# Reading a nanobody interface with Immunity protein 53

The starting design was a nanobody modelled against Immunity protein 53 of a polymorphic toxin system from Pseudomonadota, possibly just one domain of that protein. Its CDR2 lay across target strands and an adjacent helix, while CDR3 followed that helix toward the loop beyond it.

Target sequence: MNDLIEALQDWYARQCNDTWEHSFGVEISNIDNPGWKIKITGASKRSILNTRIDRNETDWININADDTSFNAYGGPPNLQELLEAAVNWVHTAKNPDE

Starting nanobody: QVQLVESGGGLVQAGDSLRLSCAASGLTSSIKVMGWFRQAPGREREFVASILGGDITFYGTDSVKGRFAISRDNAKNTMYLQMNSLKPEDTAVYYCAANRGYYLDLNADYWGQGTQVTVSS

Modelled complex:
Amino acid sequence: MNDLIEALQDWYARQCNDTWEHSFGVEISNIDNPGWKIKITGASKRSILNTRIDRNETDWININADDTSFNAYGGPPNLQELLEAAVNWVHTAKNPDE
Amino acid sequence: QVQLVESGGGLVQAGDSLRLSCAASGLTSSIKVMGWFRQAPGREREFVASILGGDITFYGTDSVKGRFAISRDNAKNTMYLQMNSLKPEDTAVYYCAANRGYYLDLNADYWGQGTQVTVSS
Repeated sequence: MNDLIEALQDWYARQCNDTWEHSFGVEISNIDNPGWKIKITGASKRSILNTRIDRNETDWININADDTSFNAYGGPPNLQELLEAAVNWVHTAKNPDE
Repeated sequence: QVQLVESGGGLVQAGDSLRLSCAASGLTSSIKVMGWFRQAPGREREFVASILGGDITFYGTDSVKGRFAISRDNAKNTMYLQMNSLKPEDTAVYYCAANRGYYLDLNADYWGQGTQVTVSS
């Protein structure tokens, strides 16, 4: 079973080239709603995601991603789930180049 | 240890809808992500959509955005792809894929045999 932390770390490390990391990266923080936020910028040709799931007042996620950026929010118990989505987004096969 | 069987393909006219199904059997509790790829003649197999767990959905290029919807019925171990407003460029063999890891690529653990979708103008 792949470690979510290792998968995210490996992706970040592969992006670093003395230029990219000055503007882009991975941010994980808490929000005052309460909950979690994961923001990833600086990717390319990623899948598009617009997911809102409201299971109850503390268990919810709201994820919006385009081909370059990923913005995920969730309640206090949702960190694992947000990390799974982030790892999926950074590692799923790229959309075809034309 | 997991077998995937697609169904629901066929010949339709532009503007029509189709619903593809992918039934999973075997050790399905190990599957974290399922999804759809497609391959048109002379082209590389491309990502269409995936569903992580039962409810987090990812979509590929602009050509499928807003027209296709992926879903999963975990009780039936069946994944669906609702394809609306079909276009001739959607013509392809559609493949179901599943993985024990958290993402899909062309090295996914399990693949179906494919179902043909043909959209005439």

Residues are numbered sequentially along each chain, not by an antibody scheme. All structures and binding effects here were computed, and only experiments could confirm them. At each step a script edited the parent, meaning the best design so far.

## The strand edge and the helical face

Step 1 made Y59R and Y102I. Binder Y59, in CDR2, had formed a backbone-to-backbone hydrogen bond with target strand residue I48. Binder Y102, in CDR3, had rested against the target's helical L4 and E84, its backbone bonding to N88. The variant scored far below the parent and could not be placed reliably. Either the new charge or the missing ring may have been responsible.

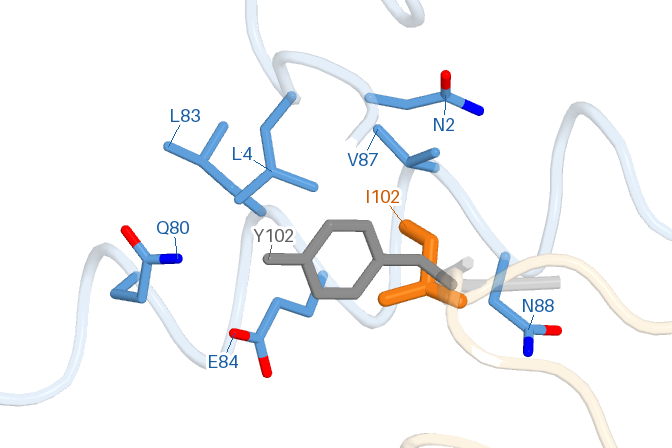
Y102I, laid onto the parent's pose near target L4, E84 and N88, with the old side chain gray, the new one orange and target residues blue. Each close-up shows one of several predicted models, with close polar atoms joined by dashes; a bond that most other predictions lack is treated as absent in the text.

Step 2 paired Y59W, at the bond to target I48, with Y103Q, which removed a CDR3 ring lying against target V87, N88 and H91. Predicted affinity fell sharply, and no dependable pose emerged. Glutamine may have covered the helix poorly, though the bulky tryptophan could also have interfered.

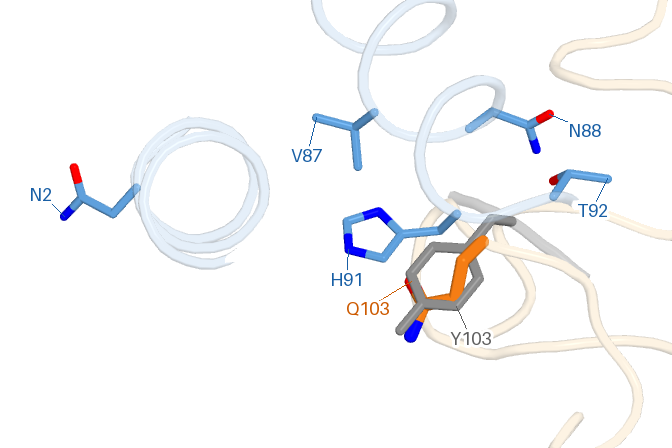
Y103Q beside target V87, N88 and H91.

Step 3 combined Y103F at the same helical patch with V33L in CDR1, where valine had only grazed target N88. The design scored level with the parent, which was retained. Binder L33 remained peripheral, and F103 kept target N88 and H91 but not V87. Binder F47 lost target S47, and binder Y59 lost its bond to I48. The tyrosine hydroxyl at 103 thus appeared dispensable.

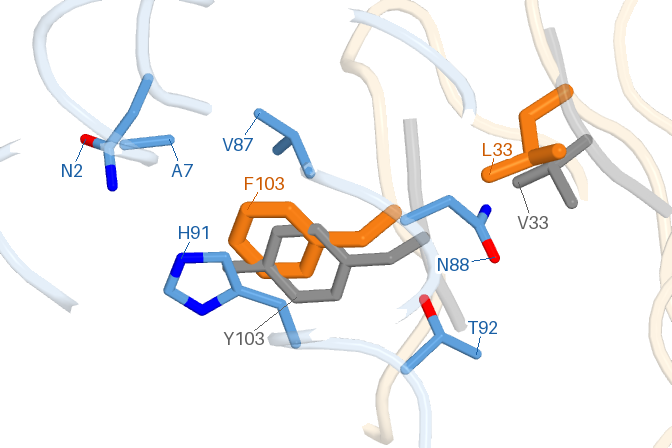
Y103F and V33L with target V87, N88 and H91.

Step 4 tried Y59K at the strand bond and Y102F against target L4 and E84. This pair scored below the parent, and its binding position was uncertain. Because phenylalanine preserved the ring, suspicion rested partly on the lysine, but a role for the lost hydroxyl could not be excluded.

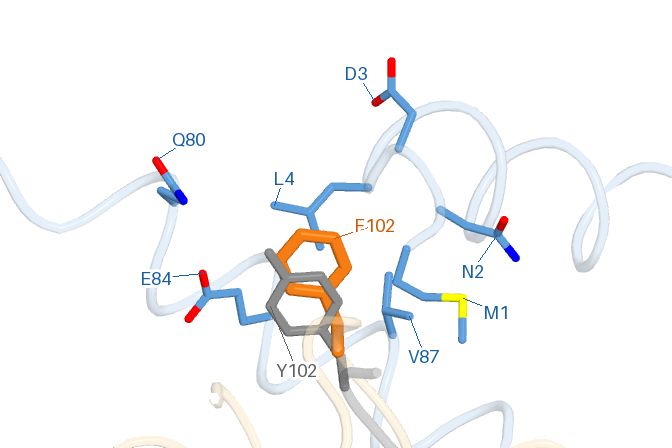
Y102F near target L4, Q80 and E84.

## The CDR2 turn

Step 5 introduced G54D and D55G. Binder G54 had no lasting target contact, whereas D55 touched target I53 and formed a salt bridge with R55, close to the like charge of E81. Predicted affinity dropped steeply, with no trustworthy pose. Moving the aspartate sacrificed its original contacts and may have strained a turn that needed glycine at 54.

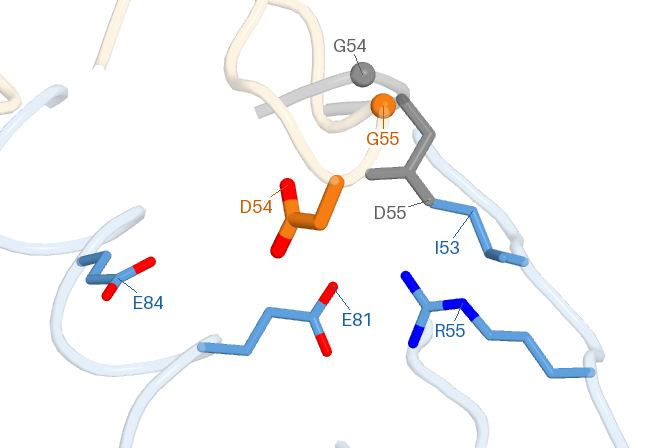
D55G and G54D, laid onto the parent's pose near target I53, R55 and E81.

Step 6 replaced the same aspartate through D55I and the tyrosine bonded to target I48 through Y59L. The variant scored above the parent and took its place. Binder I55 lay against target I53 and L59 kept the backbone bond, although binder F47 lost target S47. A nonpolar contact without repulsion from target E81 plausibly outweighed the lost salt bridge, but leucine may have contributed too.

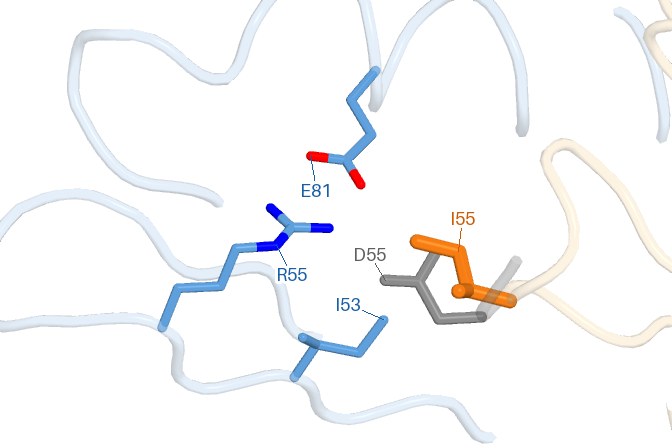
D55I beside target I53, R55 and E81.

## CDR3 and the groove between strand and helix

Step 7 made Y102R, removing the ring against target L4 and E84, and L104V, at a backbone-to-backbone bond with target loop residue A93. Predicted affinity fell. Binder R102 formed a salt bridge with target D3 and kept L4 and the N88 bond, but lost E84. Binder V104 lost the A93 bond, while binder G60 gained one to target N95. An exposed salt bridge, which competes with water, probably could not repay these losses.

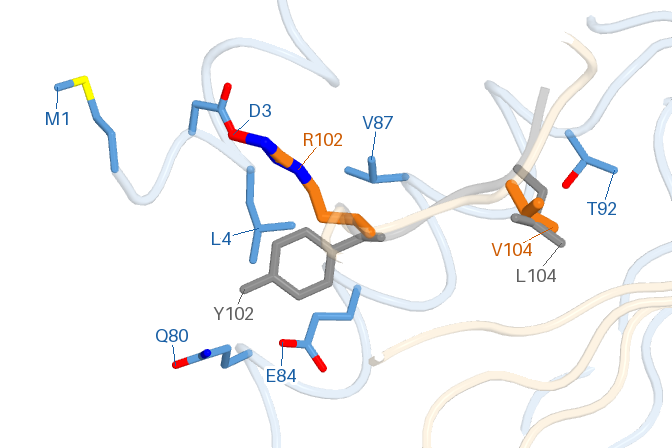
Y102R and L104V with target D3, L4, E84 and T92.

In step 8, F58L altered a CDR2 residue seated among target S47, L49, A85, N88 and W89, and D105E lengthened a CDR3 residue that merely brushed target H91. Predicted affinity rose, and both edits were kept. Binder L58 exchanged target A85 for T92, while E105 stayed marginal. Binder F47 regained target S47 and L52 reached N88, though I56 lost I61. Leucine may have let its neighbours settle better into this groove.

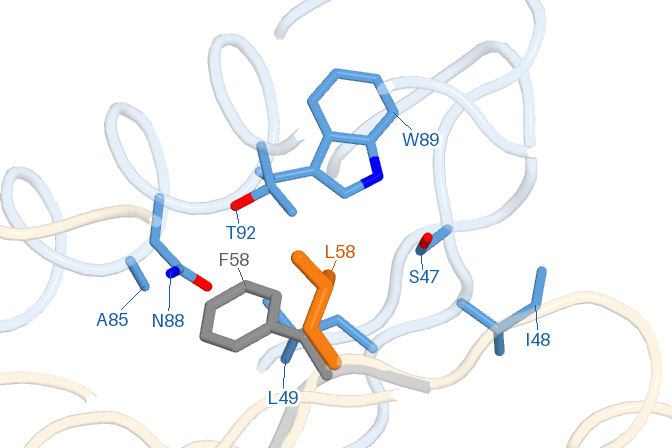
F58L among target S47, L49, N88, W89 and T92.

Step 9 applied L58D in that groove and L52Y in CDR2, where leucine had leaned on target E84 and N88. The result scored far below the parent and lacked a credible pose. Burying a carboxylate near target L49 and W89 would be costly, and tyrosine may have crowded the helix.

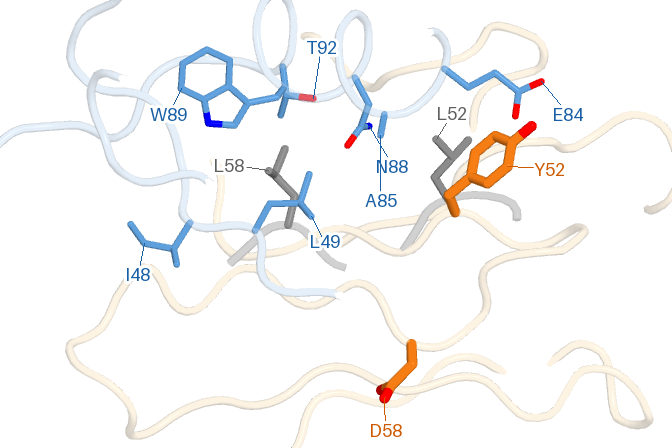
L58D and L52Y, laid onto the parent's pose near target L49, E84, N88 and W89.

## The margins and the strands

Step 10 made T57Q and R100T. Binder T57, in CDR2, had skimmed target I48 through T51, and R100, in CDR3, had no persistent partner. The design scored above the parent and succeeded it. Binder Q57 made the same faint contacts and T100 stayed clear of the target, so the contacts did not explain the gain.

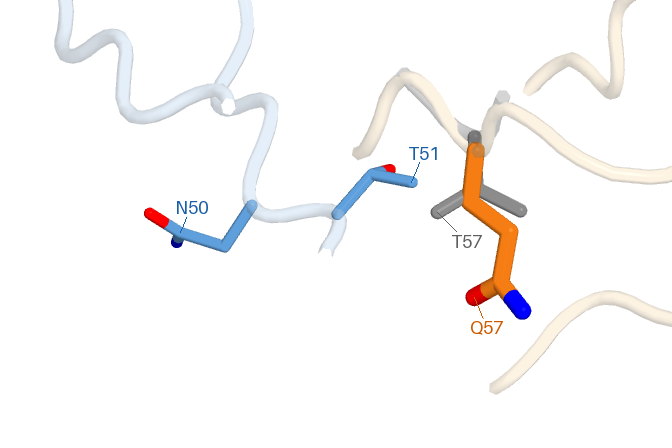
T57Q beside target N50 and T51.

Step 11 joined S50W, at a CDR2 serine just within reach of target N88, with L59T at the bond to target I48. Predicted affinity fell a long way. Binder W50 pressed against target N88, but the pose shifted and T59 left the strand. Binder F47 gained a backbone bond to target N95 but lost S47, while F37 lost A93 and I56 lost L49. The large indole may have levered the nanobody out of position.

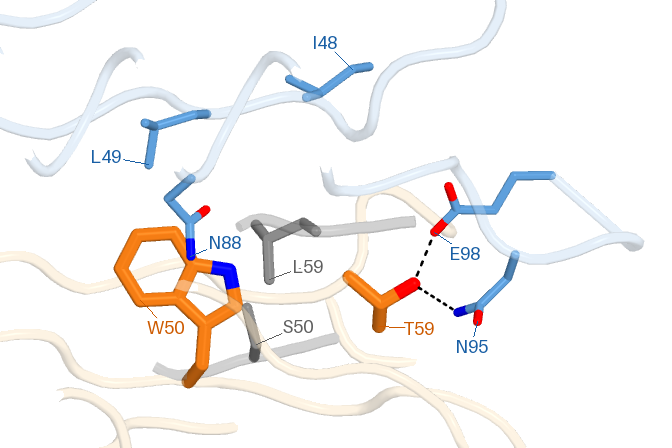
S50W and L59T with target I48, L49 and N88.

Step 12 made I55G, removing the side chain against target I53, and L59Y, restoring tyrosine at the strand bond. It scored below the parent. Binder G55 had no stable contact, while Y59 kept its bond; binder I56 picked up target E81, and L58 picked up W89. Uncovering target I53 was a likely cost, though the two edits were not separated.

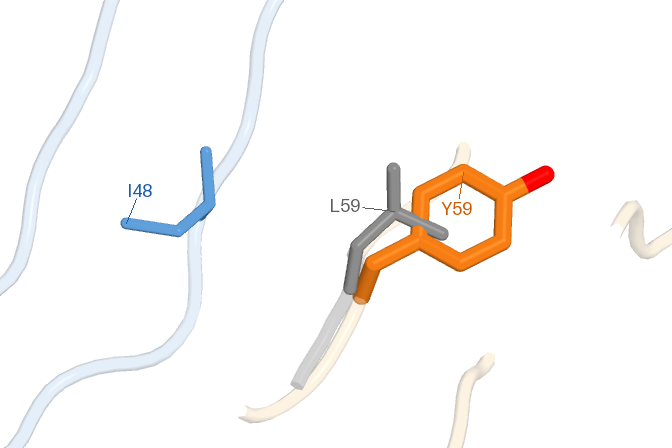
L59Y beside target I48.

Step 13 combined I56F, at a CDR2 residue touching target L49 and A85, with E105T, at one lightly touching target H91 and A93. Predicted affinity rose, giving a new parent. Binder F56 kept those partners and added target T51, I61, I63 and E81, whereas T105 only skirted H91, A93 and K94. The ring probably filled a largely hydrophobic hollow between strands and helix more completely than isoleucine had.

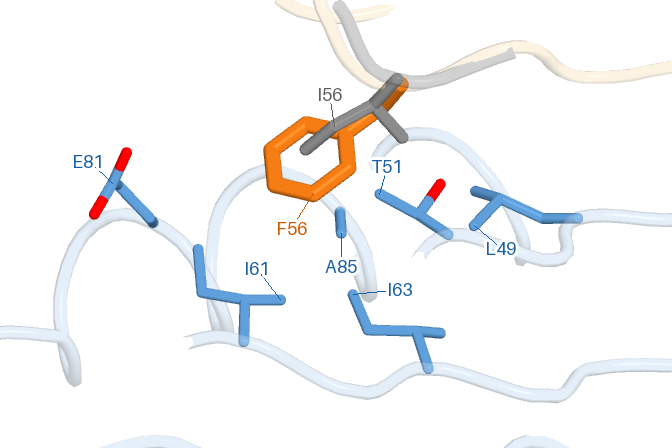
I56F among target L49, T51, I61, I63, E81 and A85.

## Backbone bonds and the helix flank

Step 14 tested Y102S, at the ring against target L4 and E84, with L104I, at the bond to target A93. The variant scored far below the parent. Both positions kept their backbone bonds, but binder S102 reached neither target L4 nor E84. Those bonds apparently could not substitute for side-chain coverage, although isoleucine's branching might also have hurt.

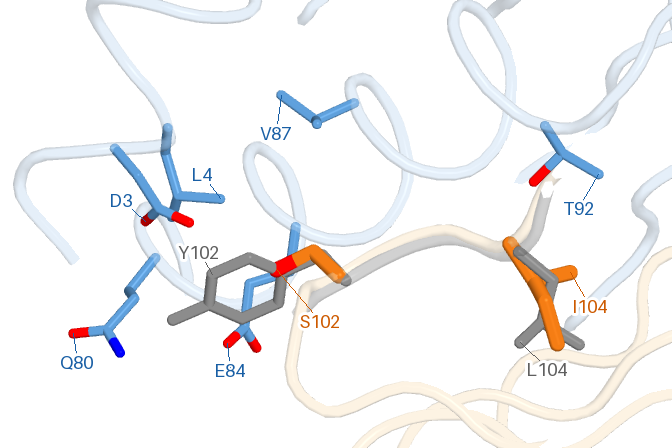
Y102S and L104I with target L4, E84, V87 and T92.

Step 15 made L59P and L104S, changing the leucines whose backbones bonded to target I48 and A93, respectively. Predicted affinity fell heavily, and the complex could not be modelled with confidence. Proline lacks an amide hydrogen and constrains the backbone, so it may have disrupted strand pairing; serine may have left CDR3 less well supported.

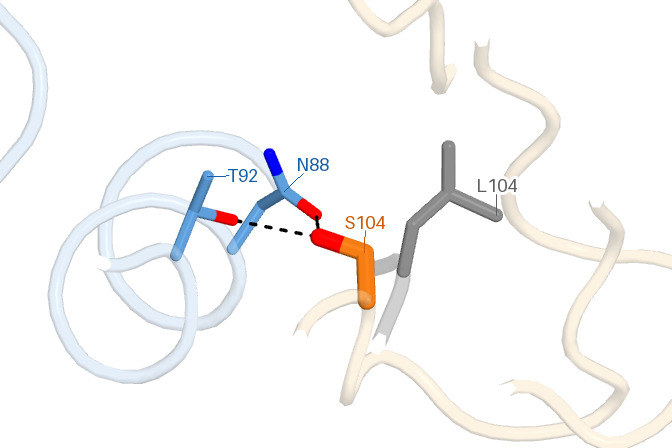
L104S near target N88 and T92.

Step 16 brought together L52F, against target E84 and N88, and L58V, among target S47, L49, W89 and T92. This design scored far below the parent. Binder F52 retained only target N88 and V58 only L49, while binder F56 lost L49. Valine was probably too short for the groove, and the ring at 52 may have displaced its neighbours.

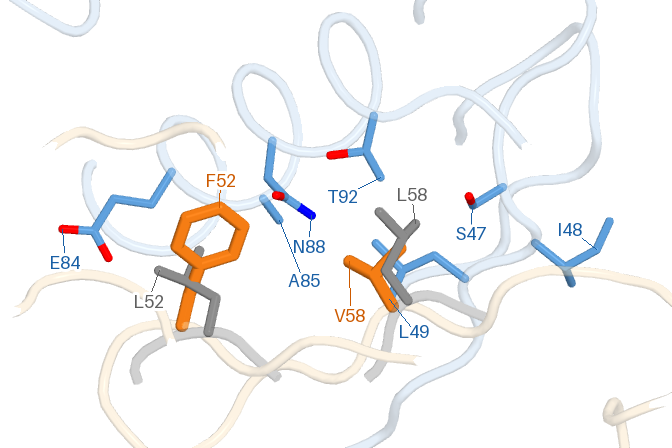
L52F and L58V with target S47, L49, E84, N88 and T92.

## What the target favors

The best design came from step 13. It carried D55I, I56F, T57Q, F58L, Y59L, R100T and D105T, scored far above the start and had a confidently predicted interface.

Final nanobody: QVQLVESGGGLVQAGDSLRLSCAASGLTSSIKVMGWFRQAPGREREFVASILGGIFQLLGTDSVKGRFAISRDNAKNTMYLQMNSLKPEDTAVYYCAANTGYYLTLNADYWGQGTQVTVSS

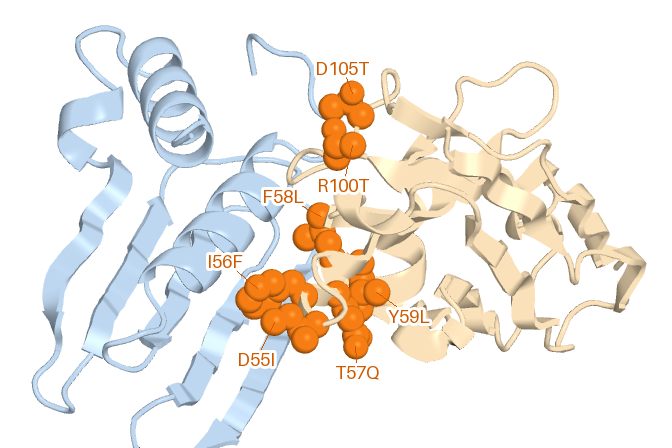
The final complex, with the target pale blue, the binder pale orange and side chains differing from the start shown as orange spheres.

Since edits always came in pairs, individual preferences remain inferences. The predictions favor a fitted hydrophobic CDR2: isoleucine at binder 55 against target I53, phenylalanine at 56 toward target L49, I61 and I63, and leucine at 58 between target L49 and W89. Along the target helix, they favor leucine at binder 52, tyrosine at 102 against target L4 and E84, and an aromatic ring at 103 against N88 and H91. Leucines at binder 59 and 104 suited the backbone bonds to target I48 and A93, with framework F47 and V64 adding contacts nearby.

The predictions argue against added bulk at binder 50 or 52, aspartate at 54, glycine at 55, a short or charged residue at 58, a positive charge, tryptophan, threonine or proline at 59, and loss of either contacting CDR3 ring. Overall, they favor close nonpolar packing with intact backbone bonds over salt bridges at the rim.